# Minibinder design against Mytilus coiled-coil-helix-coiled-coil-helix domain-containing protein 7

Target sequence, possibly a single domain of the protein: MPETSSDDLDQKHKSANEIVEERRKKTIEEKRKRVNEIVEENRKRVVKEKLEAVLRHPCNREKEMSYQCLEDNGYDRGRCEMYFENYRNCSKFWNRVSWERLFRGIKPSIPPPDERDAIREEFAKRKGYNY

Starting binder: SSEDLIEELIFMVVFFARMPNKNGKRALPVSEEELRAEVEKMTREEQIALLRSLIQEILDNLEDYGDDADDVAGFVINLRDDLDFMQFIPDRDD

Backbone model:
Amino acid sequence: MPETSSDDLDQKHKSANEIVEERRKKTIEEKRKRVNEIVEENRKRVVKEKLEAVLRHPCNREKEMSYQCLEDNGYDRGRCEMYFENYRNCSKFWNRVSWERLFRGIKPSIPPPDERDAIREEFAKRKGYNY
Amino acid sequence: SSEDLIEELIFMVVFFARMPNKNGKRALPVSEEELRAEVEKMTREEQIALLRSLIQEILDNLEDYGDDADDVAGFVINLRDDLDFMQFIPDRDD
Repeated sequence: MPETSSDDLDQKHKSANEIVEERRKKTIEEKRKRVNEIVEENRKRVVKEKLEAVLRHPCNREKEMSYQCLEDNGYDRGRCEMYFENYRNCSKFWNRVSWERLFRGIKPSIPPPDERDAIREEFAKRKGYNY
Repeated sequence: SSEDLIEELIFMVVFFARMPNKNGKRALPVSEEELRAEVEKMTREEQIALLRSLIQEILDNLEDYGDDADDVAGFVINLRDDLDFMQFIPDRDD
């Protein structure tokens, strides 16, 4: 009996129920693989979108903390006012920094994450800045 | 305070809307004094709606900013995010 005969023998001696069950299992496995691919594609997209938001908006974390506080406290705004003020102060600071850079032709206008700590320290030395 | 942030957003959006494009035209041709006089008469809700309209006009005409288009887009999108935050979570200190 040739080796292909072993595979053919399995097909020849299989009942109609066994052949149908094998096709069903193959179809289920293919559907399961497709679902796993979709889930992984969605996960990568969400990670990419989150990274792009952090790179673009210096205050994205402060915004998320404000929303998280609301969710943790049943949308009681009074308990979260410090987070809201923190976001507003963050935005005023970085919007002004980015505006000055655009006006002076410094690119990128929105500072990248690795420059932000140094910029914040520089501006903290200026009179009247308190972010 | 929320009022300080609104004033900063007005300043910044007006700045971008009044930037001349490479043809010398501006998205917002009215004088800064005329605009400030009208904005002072508006409610906070009307001010936010005006800012959204100006931001959308800027985004719809990004080619007017030449080499600055990507920076302007990123900047005004961040200003729009600030407006979204203010409408969703308004300041209650007044």

All structures and effects described here came from computational prediction, and none was confirmed by experiment.

## Step 1: F15Y, D81S, F85L

Together, F15Y, D81S and F85L were predicted to be deleterious, so the starting design remained the current lead. In binder helix 4, Phe85 had rested against the target's Ser66, Tyr67, Phe84 and Tyr87; leucine gained Lys63 but lost Phe84. Ser81 traded a salt bridge with target Arg56 for a hydrogen bond to Lys63, while Tyr15 in helix 1 kept the contact with target Trp99. Losing an aromatic ring among aromatic neighbours was a plausible cost, though no swap was isolated.

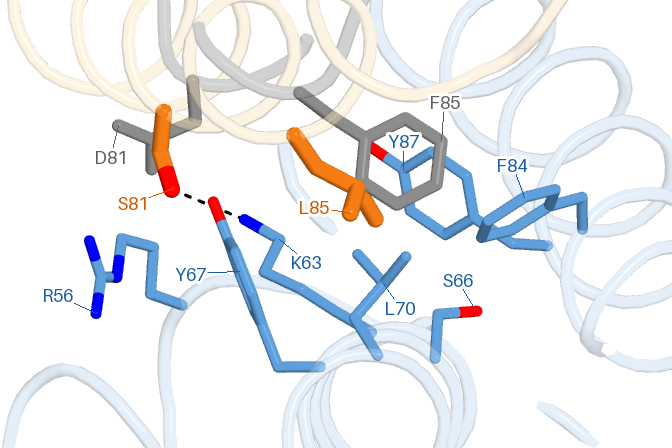
F85L and D81S near target Arg56, Lys63, Tyr67, Phe84 and Tyr87, with old side chains gray, new ones orange and target residues blue. Here and below, any dashes link polar atoms that lie close in one sampled model; the discussion ignores those that don't recur across predictions.

## Step 2: F85K

F85K alone was predicted to be strongly deleterious and was discarded. The binder could no longer be placed on the target with confidence. A flexible, charged lysine was probably a poor substitute for the ring that had packed against target Tyr67, Phe84 and Tyr87.

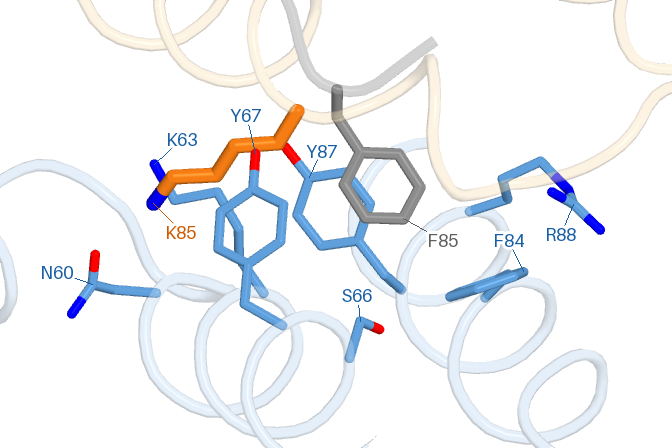
F85K, overlaid on the earlier design's pose, with target Ser66, Tyr67, Phe84 and Tyr87.

## Step 3: E8R, D82S, F85R

The prediction for E8R, D82S and F85R was deleterious, leaving the current lead in place. The binder took a different pose, in which none of the new residues held a consistent contact. Gone were Glu8's salt bridge to target Arg96, Asp82's hydrogen bonds and Phe85's aromatic packing. A positive charge at 85 was again a suspect, but the other swaps could also have contributed.

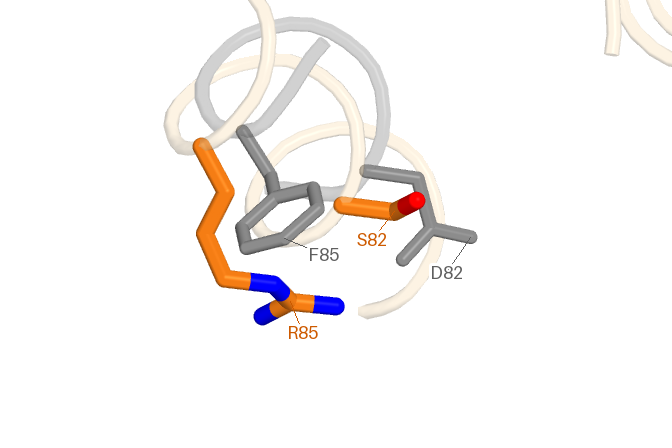
F85R and D82S, with the old binder overlaid on the new pose and no target residue near enough to draw.

## Step 4: D82Q

D82Q was predicted to be beneficial and became the current lead. In helix 4, Asp82 had hydrogen-bonded to target His57, Tyr87, Ser91 and Asn95. Glutamine kept only the bond to Asn95 and lay against Ser91, while binder Asp81 picked up a bond to His57. Since the residue improved the design while making fewer bonds, an uncharged amide may have been easier to bury here than a carboxylate, which is costly to strip of water.

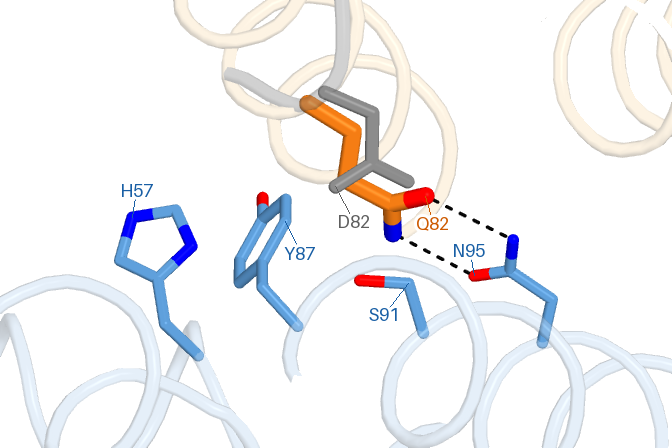
D82Q with target His57, Tyr87, Ser91 and Asn95.

## Step 5: D71S

The effect of D71S was predicted to be neutral, and it was not kept. Asp71, in helix 4, had bonded to both the side chain and backbone of Ser109 in a target loop. Serine retained only a backbone hydrogen bond, suggesting that a small polar residue sufficed here.

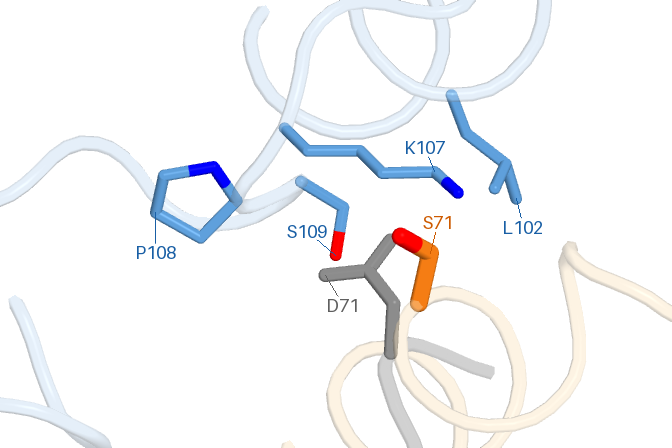
D71S beside target Lys107, Pro108 and Ser109.

## Step 6: E8K, L79Q, F88M

E8K, L79Q and F88M came out neutral in the prediction, so the current lead stood. Lys8 gave up the salt bridge to target Arg96, and binder Leu5 lost its packing, but Gln79 turned a faint contact with target Asn95 into a hydrogen bond. Met88 preserved phenylalanine's contacts with target Tyr67 and Arg77. Gains and losses may have cancelled, and binder position 88 did not appear to need a ring.

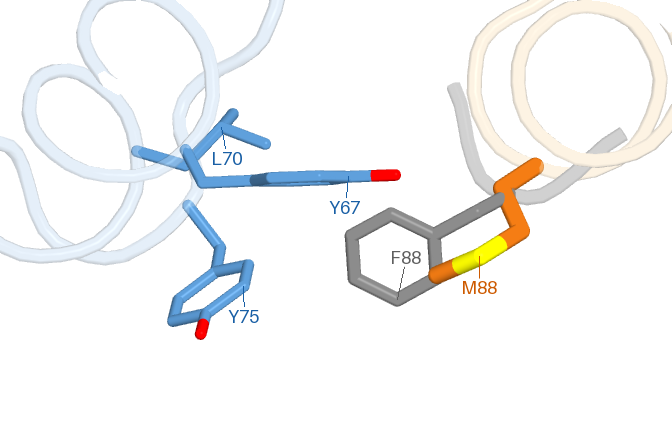
F88M with target Tyr67, Leu70 and Tyr75.

## Step 7: E8D, F16L, R92N

Combining E8D, F16L and R92N was also predicted to be neutral, and none was carried forward. The shorter Asp8 lost the salt bridge to target Arg96. Leu16, in helix 1, kept target Leu102 but let go of Trp99, and Asn92 shed a marginal contact with target Glu81. These contacts seemed dispensable, at least in this combination.

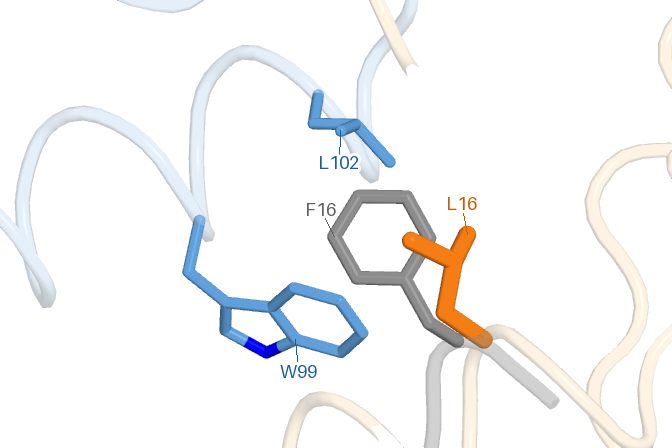
F16L with target Trp99 and Leu102.

## Step 8: E8Q, F16L, P90V

E8Q, F16L and P90V were predicted to be beneficial, and all three joined D82Q in the current lead. Gln8 exchanged the Arg96 salt bridge for hydrogen bonds to target Asn95 and the Lys92 backbone, packing against both residues. Leu16 again touched Leu102. At the end of helix 4, Pro90 had only grazed target Arg77, whereas valine packed against Phe84. Both the amide's bonds and the new hydrophobic contact could have helped, but their shares were not separated.

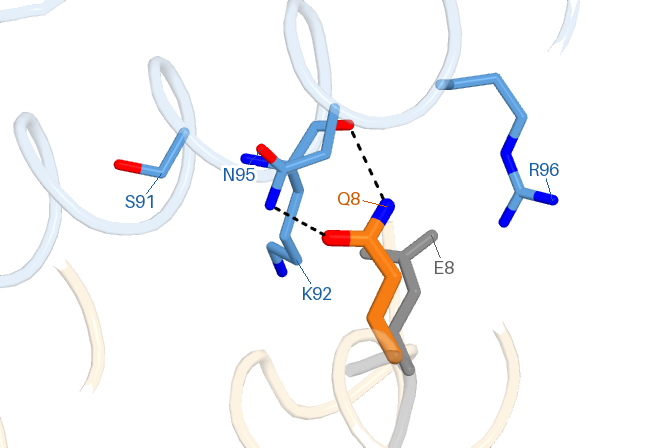
E8Q with target Ser91, Lys92, Asn95 and Arg96.

## Step 9: D4E, F15Y, D94N

A neutral effect was predicted for D4E, F15Y and D94N, which were not adopted. The longer Glu4 formed a salt bridge with target Lys92, while Asn94 lost one with Arg77. Tyr15 stayed on target Trp99 and also reached Phe103. The opposing changes in the binder's terminal loops may have offset each other.

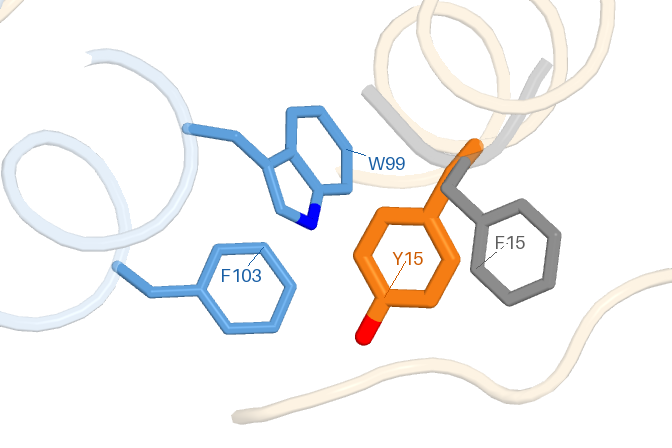
F15Y with target Trp99 and Phe103.

## Step 10: L16F, F85N, I89L

L16F, F85N and I89L were rejected, with a strongly deleterious predicted effect. Phe85 had touched target Lys63, Ser66, Tyr67 and Tyr87, but the small, polar asparagine kept only Tyr87. Leu89 contacted target Phe84 instead of Tyr67 and Arg77, and Phe16 still met Leu102. Losing the packing on Tyr67 from both 85 and 89 was a likely cause.

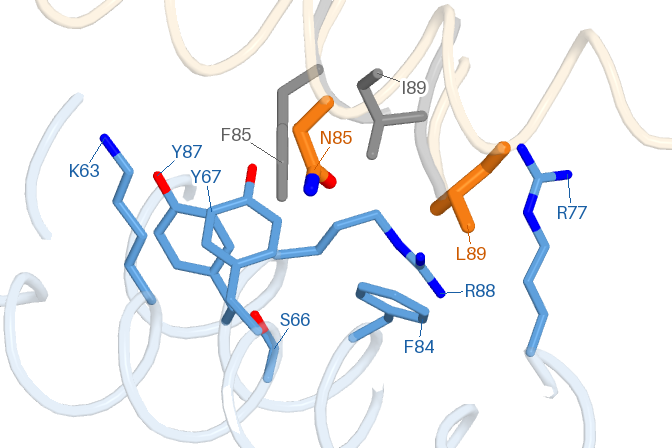
F85N and I89L with target Lys63, Ser66, Tyr67, Arg77, Phe84 and Tyr87.

## Step 11: D81S, Q82N, V90A

As a group, D81S, Q82N and V90A were predicted to be neutral and did not displace the current lead. Ser81 bonded to target Lys63 instead of His57, and Asn82 kept the Asn95 bond while adding Tyr87. Ala90 lost target Phe84, suggesting that valine's contact was not essential. The tolerance of D81S here also pointed toward F85L as the cost in step 1.

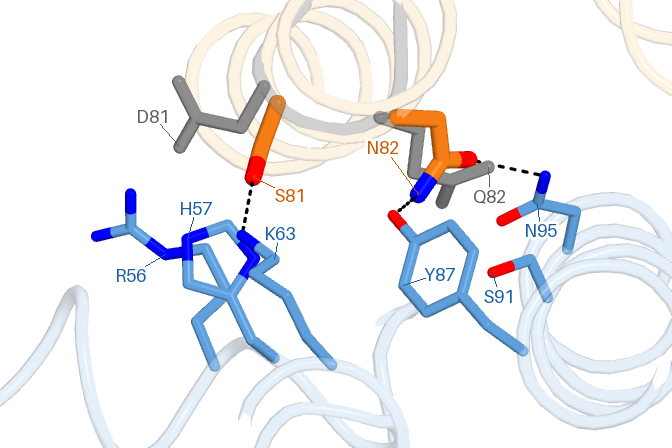
Q82N and D81S with target His57, Lys63, Tyr87 and Asn95.

## Step 12: D68S, V90Q, R92A

The current lead also stayed after D68S, V90Q and R92A, a set predicted to be neutral. Ser68 replaced a salt bridge to target Lys107 with a hydrogen bond, and Gln90 lost the packing on Phe84. Ala92 removed a positive charge close to target Arg77. Any relief from that repulsion was apparently small or offset by the losses.

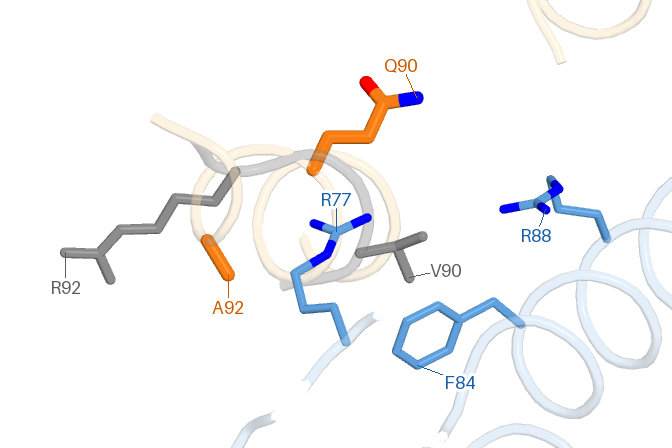
R92A and V90Q with target Arg77, Phe84 and Arg88.

## Step 13: L16F, Q82R, V90D

L16F, Q82R and V90D were predicted to be highly deleterious and were dropped. Arg82 lay against target Ser91 and Asn95 without glutamine's hydrogen bond. Asp90 traded Phe84 for a salt bridge to target Arg88, while binder Phe16 lost steady contact and Leu5 lost part of its packing. A bulky charge at 82 may have suited the site poorly, although the blame could not be assigned to one swap.

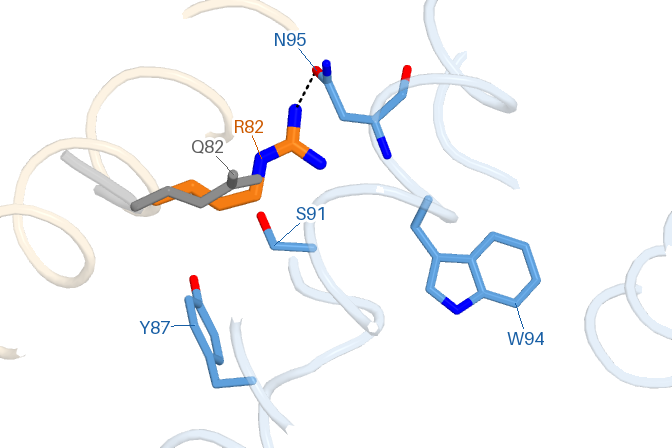
Q82R with target Tyr87, Ser91, Trp94 and Asn95.

## Step 14: D81E

On its own, D81E was predicted to be neutral, so Asp81 was retained. Glutamate packed against and hydrogen-bonded to target His57 just as aspartate had. The site apparently accommodated the extra length without profiting from it.

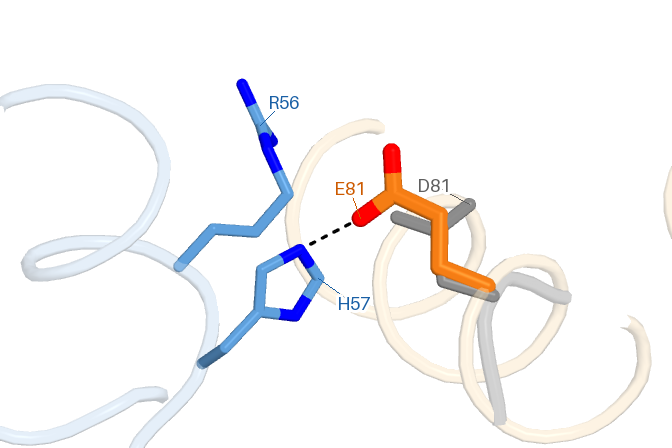
D81E with target Arg56 and His57.

## Step 15: L5F, L16S, L79Y

The predicted effect of L5F, L16S and L79Y was strongly deleterious, and the current lead held. Leu5 had nestled against target Arg88, Ser91 and Lys92, but phenylalanine found no stable contact. Ser16 lost target Leu102, and binder Gln8 came away from Lys92. Tyr79 did pack against target Asn95, but helix 1 seemed to have loosened at both ends.

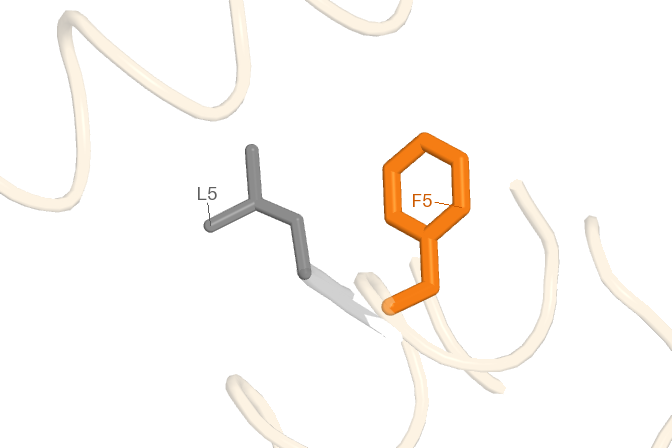
L5F, with the old binder overlaid on the new pose and no target residue near enough to draw.

## Step 16: Q82N

Tested alone, Q82N was predicted to be neutral, and glutamine stayed. Asparagine again bonded to target Tyr87 as well as Asn95. Because it resembles the original aspartate in size yet matched glutamine's outcome, the gain in step 4 probably came from removing the charge rather than adding length.

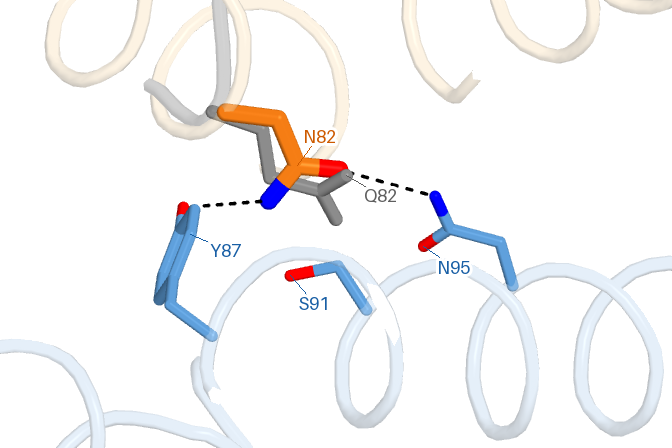
Q82N with target Tyr87, Ser91 and Asn95.

## Step 17: L5F, L79V, F85I

L5F, L79V and F85I were predicted to be severely deleterious and were not kept. The pose shifted, leaving Phe5 only brushing target Arg88 and Val79 without a steady partner. Ile85 kept target Tyr67 and Tyr87 but lost Lys63 and Ser66, while binder Met12 left Trp99. A branched side chain may have covered too little at 85, and a ring may have been too bulky at 5.

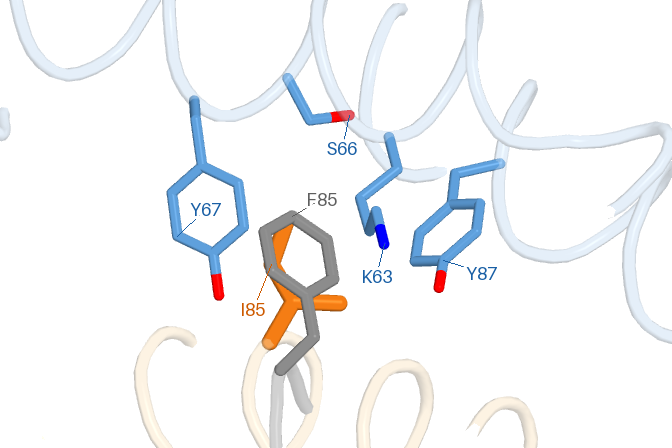
F85I with target Lys63, Ser66, Tyr67 and Tyr87.

## Final design

The best design came from step 8 and carried E8Q, F16L, D82Q and P90V. It was predicted to be far better than the start, with a confidently modelled interface.

Final sequence: SSEDLIEQLIFMVVFLARMPNKNGKRALPVSEEELRAEVEKMTREEQIALLRSLIQEILDNLEDYGDDADDVAGFVINLRDQLDFMQFIVDRDD

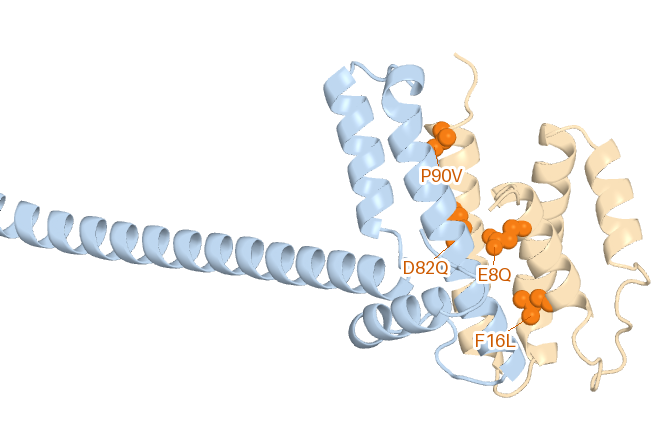
The final complex, with the target pale blue, the binder pale orange and side chains that differ from the start as orange spheres.

## What the predictions favored

The predictions favored phenylalanine at binder position 85, against target Lys63, Ser66, Tyr67 and Tyr87, with Ile89 alongside. Every variant that replaced it fared worse, although only lysine was tested alone. At 82 they favored an uncharged amide, glutamine or asparagine, bonded to target Asn95. Gln8 reached the same target residue from helix 1, but its benefit was never isolated.

Hydrophobic packing completed the modelled interface: binder Leu5 lay against target Arg88, Ser91 and Lys92, and binder Met12, Phe15, Leu16 and Phe75 covered the patch around target Trp99 and Leu102. Binder positions 68, 71 and 81 tolerated other polar residues, and 88, 90 and 92 also allowed some variety, with no predicted gain from those alternatives.

The predictions argued against replacing Phe85, especially with lysine, and against a charge at 82. Less certainly, they disfavored phenylalanine at 5, which appeared only in strongly deleterious combinations.